Substitutions in a nanobody designed against 7,8-dihydroneopterin aldolase

The target was a bacterial 7,8-dihydroneopterin aldolase: MKGTIGLRRLRIDCIVGIHPHEREAVQPLFVDVELDRDFGPAADSESVVDTVDYSEVAAVLSQLAQERRYQLIETFAEEGAALLLERFQGVRAVRMTIAKPQAVPEADAAFVRVERERAT

The starting nanobody, numbered sequentially rather than by an antibody scheme, was: QVQLVESGGGVVQPGRSLRLSCAASGSVSSILLMGWYRQAPGKQRELVASIFVRDGFTNYADSVKGRFTISRDNSKNTMYLQMNSLKPEDTAVYYCYALLRSSGGYSSSKGYDYWGQGTQVTVSS

Structure prediction before any mutation:
Amino acid sequence: MKGTIGLRRLRIDCIVGIHPHEREAVQPLFVDVELDRDFGPAADSESVVDTVDYSEVAAVLSQLAQERRYQLIETFAEEGAALLLERFQGVRAVRMTIAKPQAVPEADAAFVRVERERAT
Amino acid sequence: QVQLVESGGGVVQPGRSLRLSCAASGSVSSILLMGWYRQAPGKQRELVASIFVRDGFTNYADSVKGRFTISRDNSKNTMYLQMNSLKPEDTAVYYCYALLRSSGGYSSSKGYDYWGQGTQVTVSS
């Protein structure tokens, strides 16, 4: 059985952006992430070993953003999606949206959206 | 397209070292990250280490942290894996891996994965 697991509006407080004030203080990013996978083993066994661990997805993305101190959310999105595919071998595709509420005062948020899939 | 050629595998005693190399050719300017995966008999392929081309940021599996070091020579488009303090459980076929950048900002990614042919590493007394 194929399906999608994900997180909605994961809050990550991190250094992000190119302006001097952005390099000095954390600001929130909000991440929506979807991981496409086969649910067969986990659904049959009700075992977390056979499924994607939501907490691990959150930890990977949070640690990446906090360690890397990205200038562009586009770079975070591209590298984050790549790492999720590396970490979770059963995942065939990742879709990610990163929202930066403080980027444009007149907008609720600026955002980027990426999708990556395995070649096979 | 990217071609990956591994070298450096072999048979060694526990506690010894090996250095794997992976030469990349073709559309190398599009590579986002390179890495090493391994597959032991009867096991699934697992990540060992990876390195981002942009700035050299590295990621390691917990089982190899402190023992293995991934690095890259930009001028030769060659990635290395220095494997120290080898253990019998490190025995596997090691595959070089490259992931290319996807196009565009709001892109539906068409990222491409490329794999080498694999090189055998055997750690036994």

Nothing was measured at the bench; all structures and outcomes described here were computed predictions.

Round 1 introduced S107H+S109L into CDR3, and in simulations of the complex the variant was predicted to bind about as favorably as the parent sequence, the best design up to that point. His107 only grazed the target's Glu115, as Ser107 had. Ser109 had lain loosely along the target strand from Glu115 to Glu117, whereas Leu109 brushed only Glu117. Elsewhere the binder gained a backbone hydrogen bond to target Ala119 and a salt bridge to target Arg118, but lost a hydrogen bond to target Gln89. Neither substitution was kept.

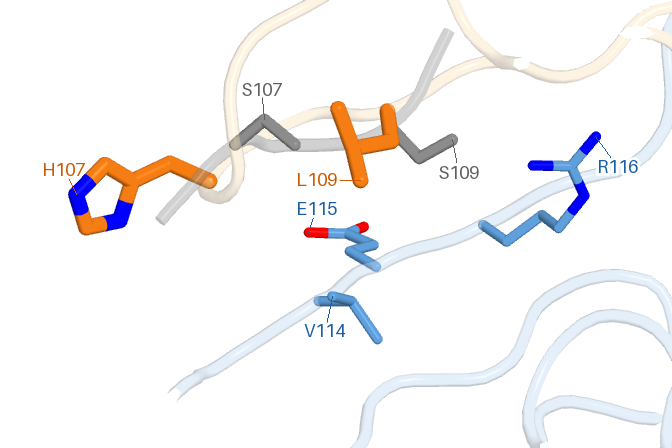
S107H+S109L beside target Val114, Glu115 and Arg116, with old side chains in gray, new ones in orange and target residues in blue. Dashes in these pictures mark polar contacts in a single prediction; the text counts only contacts that most of the models share.

Given S102L in round 2, the model expected improved binding. Ser102, in CDR3, had formed a backbone hydrogen bond to Glu78 on a target helix. Leu102 preserved that bond and also rested against target Glu78, Val114 and Arg116, bridging the helix and the strand. Although glutamate and arginine have charged tips, their stems are hydrocarbon, so leucine probably helped by covering nonpolar surface beyond the reach of serine. The hydrogen bond from framework Arg45 to target Gln89 was lost, but S102L entered the parent sequence.

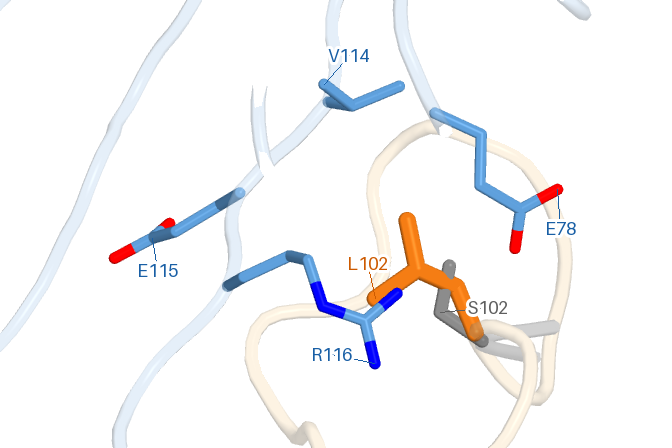
S102L with target Glu78, Val114, Glu115 and Arg116.

In round 3, S107P produced predicted binding equivalent to that of the parent sequence. Ser107 had no lasting contact in this parent, and Pro107 only skimmed target Glu115. Proline restricts a loop's backbone, but any stiffening brought no evident benefit, and serine stayed.

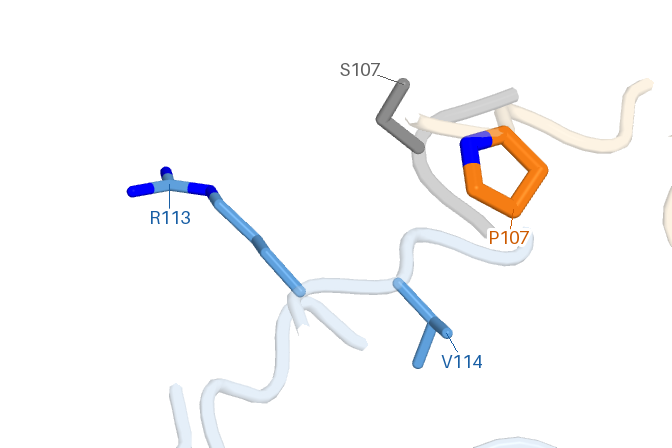
S107P with target Arg113 and Val114.

For round 4, the model estimated that S108G did not appreciably change binding. Ser108 had no stable partner, while Gly108 lightly touched target Glu115, and binder Gly111 gained a backbone hydrogen bond to target Glu117. The added bond was apparently not enough to matter, and the substitution was dropped.

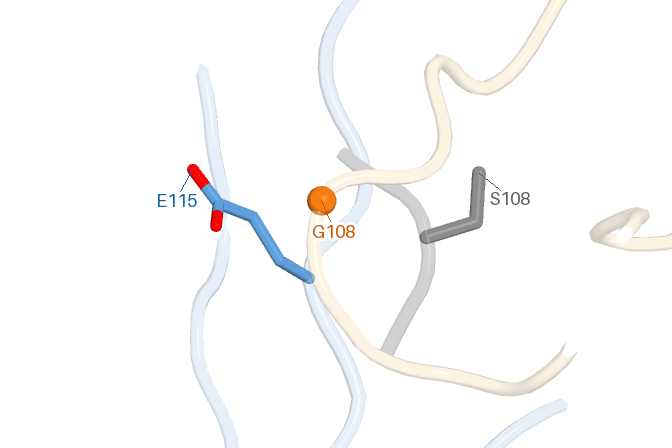
S108G with target Glu115.

The pair in round 5, L99M+Y106S, was expected to improve binding. Met99, in CDR3, lay against target Ala82 and Arg116 just as Leu99 had. Tyr106 had made glancing contact with target Arg113 and Glu115, and Ser106 made none that persisted. Flexible, unbranched methionine may have fitted better between helix and strand, but the contacts did not explain the gain or show which change caused it. Both were carried forward.

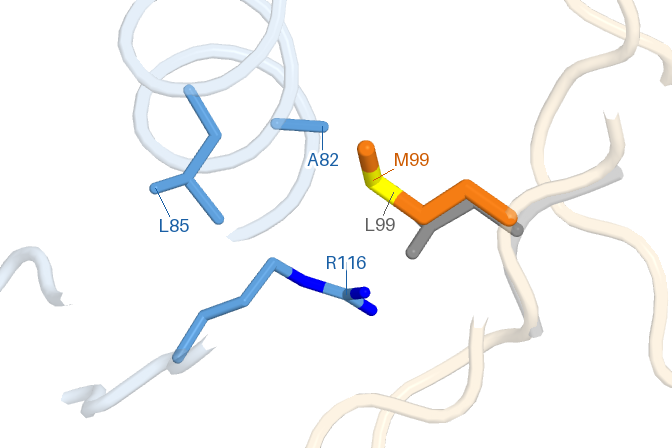
L99M with target Ala82, Leu85 and Arg116.

L32I, in round 6, was a predicted loss for binding. Both leucine and isoleucine at this CDR1 position pressed against target Glu78, and the variant even added contacts from binder Tyr97 to target Glu86 and from binder Asp113 to target Arg118. The contacts thus gave no reason for the loss, though isoleucine's branching close to the backbone may have suited the site poorly. Leu32 was retained.

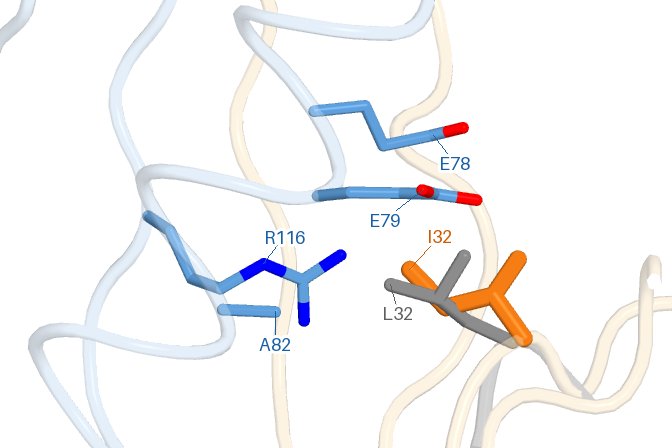
L32I with target Glu78, Glu79, Ala82 and Arg116.

In the round 7 simulations, the M99N+S109A variant was predicted to bind less favorably than the parent sequence. Where Met99 had nestled against target Ala82 and Arg116, the shorter, polar Asn99 scarcely reached them. Ala109 remained loosely beside target Glu115 and Arg116 but no longer brushed Glu117. Lost packing at position 99 was the likelier cause, although the changes were not separated. Both were discarded.

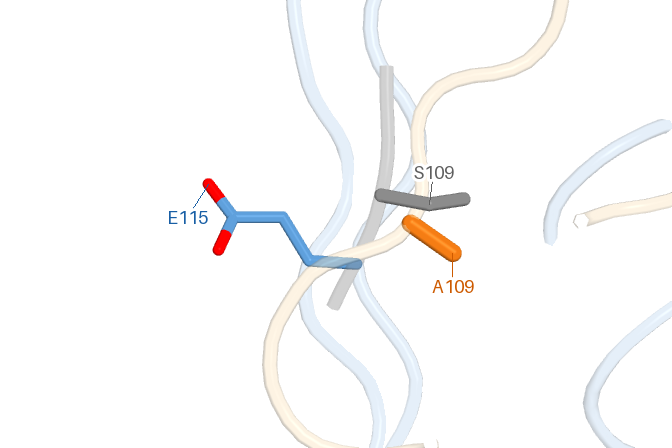
S109A with target Glu115.

Given M99D alone in round 8, the model expected diminished binding. Aspartate might have been thought a partner for target Arg116, but it formed no salt bridge and kept only marginal contact with that residue and Ala82. New contacts from binder Tyr97 and Asp113 did not compensate. Together with the preceding round, this suggested that the site called for nonpolar bulk more than a complementary charge, and Met99 stayed.

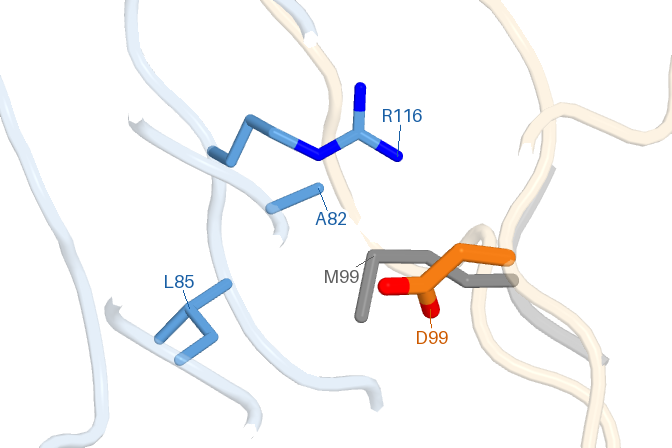
M99D with target Ala82, Leu85 and Arg116.

In round 9, F52Q+G111L produced looser predicted binding than the parent sequence. The ring of Phe52, in CDR2, had covered Glu79 and Leu83 on the target helix, while Gln52 only grazed target Arg68 and Glu79. In CDR3, Gly111 had hardly touched target Ala119, whereas Leu111 leaned on Arg116 and made backbone hydrogen bonds with Glu117 and Ala119. Among other shifts, binder Leu32 and Arg54 lost packing against the helix, and binder Leu100 lost its bond to target Arg116. Removal of the aromatic ring plausibly outweighed the gains along the strand, and the pair was rejected.

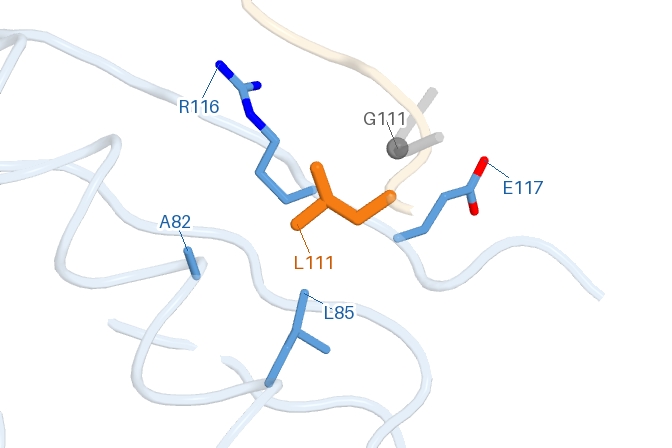
G111L with target Ala82, Leu85, Arg116 and Glu117.

The model estimated that S107G+Y112F, in round 10, left binding essentially unchanged. Position 107 had no lasting contact either way. Phe112, in CDR3, sat more closely on target Ala119 than Tyr112 had, and binder Asp113 formed a salt bridge with target Arg118. The tyrosine hydroxyl appeared dispensable, but without a net gain the parent sequence stood.

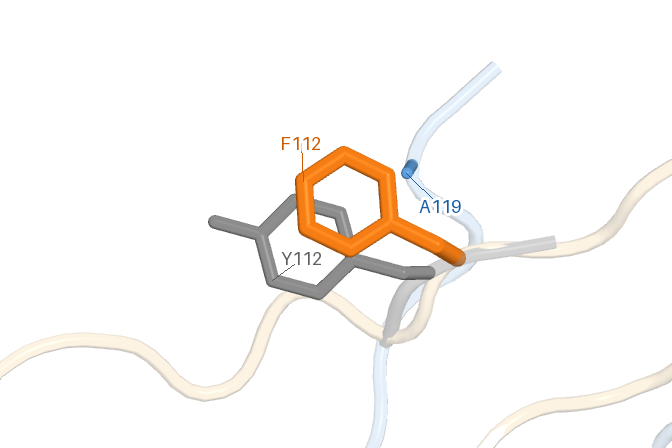
Y112F with target Ala119.

N59R+L100I, in round 11, was expected to leave binding as it was. Asn59, in CDR2, had only brushed target Leu83 and Glu86. Arg59 reached far enough to lie against Leu83 but brought its positive charge near target Arg87, so packing and repulsion may have cancelled. Ile100, in CDR3, kept the hydrogen bond that Leu100 had made to target Arg116, as a bond through the backbone readily allows. Neither change was adopted.

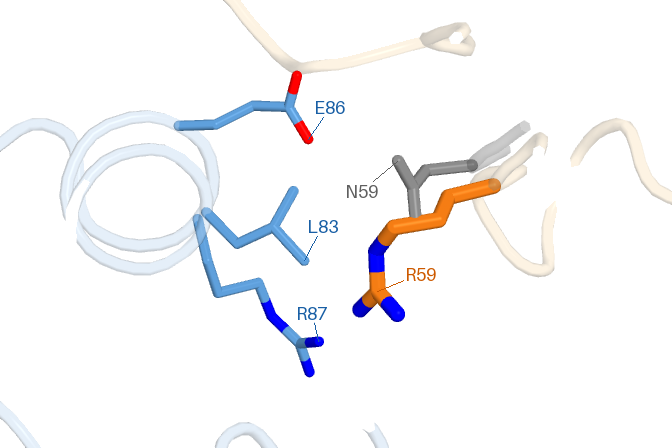
N59R with target Leu83, Glu86 and Arg87.

Round 12 combined L102S+D113K, a computed loss for binding. Ser102 formed a hydrogen bond to target Arg116 but gave up leucine's packing on target Glu78, Val114 and Arg116, along with the backbone bond to Glu78. In CDR3, Asp113 had lain loosely near target Arg116, Arg118 and Ala119, and Lys113 placed a like charge beside Arg118. Either change could have done harm, and both were discarded.

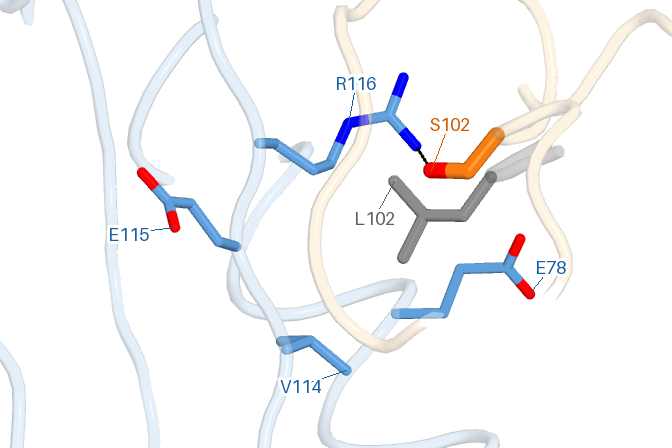
L102S with target Glu78, Val114, Glu115 and Arg116.

When simulated in round 13, the S109G+G111T variant was predicted to bind about as favorably as the parent sequence. Both positions had previously made only light contact. Gly109 now formed backbone hydrogen bonds with target Glu115 and Glu117, and Thr111 did so with Glu117 and Ala119, while also packing against target Leu85 and Arg116 and hydrogen bonding to the latter. However, binder Leu102 let go of target Glu78, and binder Arg54 left target Thr75. Contact with the strand seemed to have been bought at the expense of the helix, and the pair was not kept.

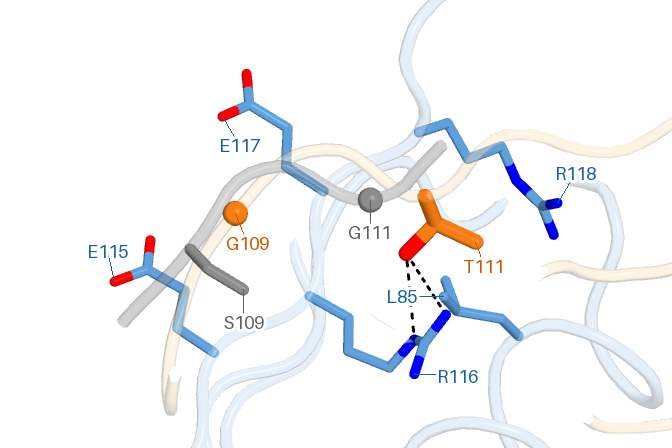
S109G+G111T with target Leu85, Glu115, Arg116, Glu117 and Arg118.

Given S50V+Y97Q in round 14, the model expected unaltered binding. Ser50, in CDR2, had formed a hydrogen bond to target Glu86, which Val50 could only rest against. In CDR3, Gln97 supplied a bond to Glu86 where Tyr97 had made no stable contact, and framework Tyr37 bonded to it as well. These donors may have stood in for the serine hydroxyl. Binder Leu47 gained packing on target Arg87 while binder Leu102 lost it on Glu78, and the parent sequence remained in place.

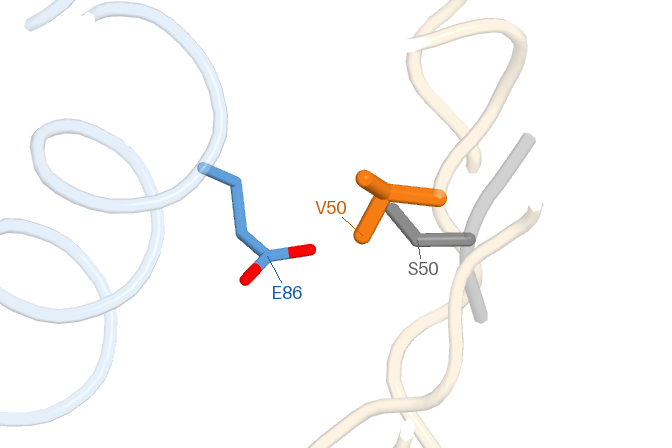
S50V with target Glu86.

In round 15, N59Q+D113I produced tighter predicted binding than the parent sequence. Gln59, a methylene longer than asparagine, turned a glancing contact with target Leu83 into close packing, without the charge that arginine had brought near target Arg87. Ile113, like Asp113, only skimmed target Arg118 and Ala119. Elsewhere, binder Tyr97, Met99 and Tyr112 settled against target Glu86, Leu85 and Ala119, respectively. This broader packing probably accounted for the gain, which could not be assigned to either substitution alone. Both were carried forward.

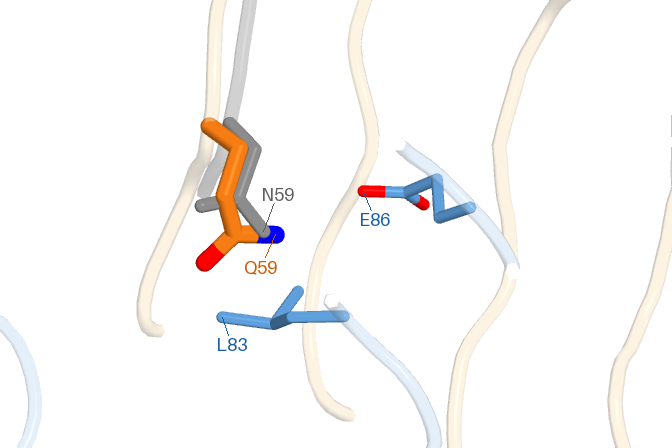
N59Q with target Leu83 and Glu86.

For round 16, the model estimated that S50H+Y112L diminished binding. His50 kept the hydrogen bond to target Glu86 and added packing there, but binder Gln59 came away from target Leu83, perhaps crowded by the larger ring. Leu112 lost the hold that Tyr112 had on target Ala119 and merely brushed Arg116. Packing gained in the previous round was thus undone at both sites, and the pair was rejected.

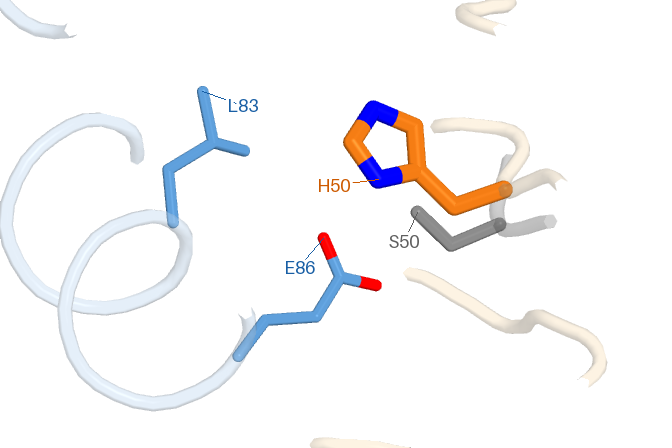
S50H with target Leu83 and Glu86.

L32A+S107G, in round 17, was expected to weaken binding. Ala32 scarcely reached target Glu78, against which Leu32 had packed. In this parent, Ser107 formed hydrogen bonds to the backbone of target Arg113 and Glu115, and Gly107 retained only a light touch on Glu115. S107G had been tolerated in round 10, but it now had bonds to lose, so either substitution could have been responsible. A new salt bridge from binder Lys110 to target Glu117 did not make up the difference, and neither change was kept.

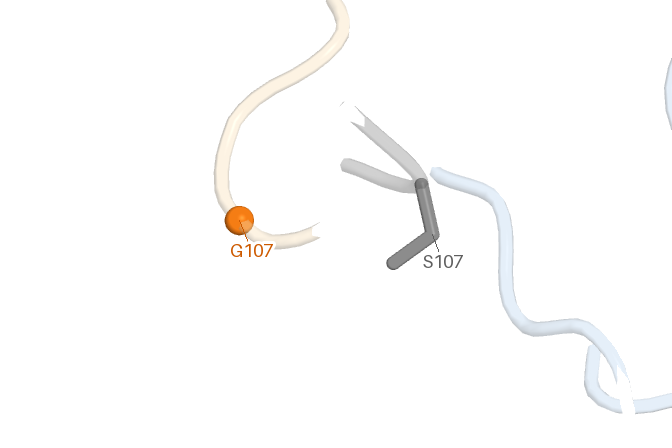
S107G with the old binder laid onto the new pose and no target residue near enough to be drawn.

S50V+L100K, in round 18, was a large predicted loss for binding. Val50 gave up the hydrogen bond to target Glu86 and only grazed Leu83, while Lys100 kept the backbone bond to target Arg116. Binder Phe52 and Gln59 both lost their packing on target Leu83, although binder Tyr37 bonded to Glu86 and Gln59 to target Arg87. Uncovering Leu83 was a plausible cause. Because S50V had been tolerated alongside Y97Q in an earlier parent and L100K was never tried alone, the loss could not be traced to either one. The pair was discarded.

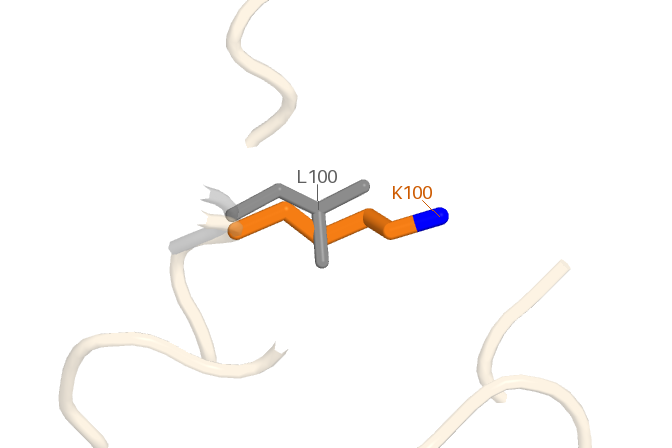
L100K, with no target residue near enough to be drawn.

The best design overall came from round 15 and carried N59Q+L99M+S102L+Y106S+D113I. It was predicted to bind far better than the starting nanobody, and its interface was modelled with confidence.

Its sequence was: QVQLVESGGGVVQPGRSLRLSCAASGSVSSILLMGWYRQAPGKQRELVASIFVRDGFTQYADSVKGRFTISRDNSKNTMYLQMNSLKPEDTAVYYCYAMLRLSGGSSSSKGYIYWGQGTQVTVSS

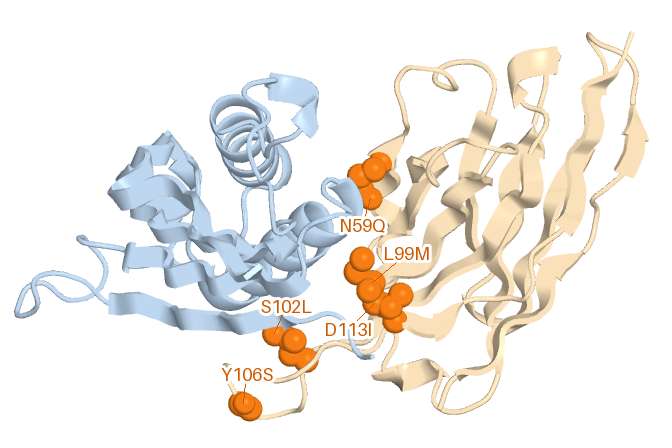
The whole final complex, with the target in pale blue, the binder in pale orange and side chains that differ from the start as orange spheres.

Taken together, the predictions favored a binder that covered the target helix from Glu78 to Glu86 while also holding the neighboring strand. Between the two they favored sizeable nonpolar side chains: leucine at binder position 102, the only substitution to give a gain on its own, and methionine at 99. Along the helix they favored Leu32 against target Glu78, aromatic Phe52 and uncharged Gln59 over target Leu83, and a small hydrogen bond donor such as Ser50 facing target Glu86. Salt bridges from binder Arg54 to target Glu79 and from binder Asp55 to target Arg68 persisted, though neither was tested by substitution. The strand was held largely by backbone hydrogen bonds from binder positions 100, 107, 109 and 111, with Tyr112 resting on target Ala119.

The predictions disfavored short polar residues at position 99 and isoleucine at 32. On the weaker evidence of paired substitutions, they also disfavored shrinking Leu32, removing the ring at 52, placing a positive charge beside target Arg118 and exposing target Leu83. Extra bonds along the strand brought no predicted advantage when contact with the helix was lost in exchange.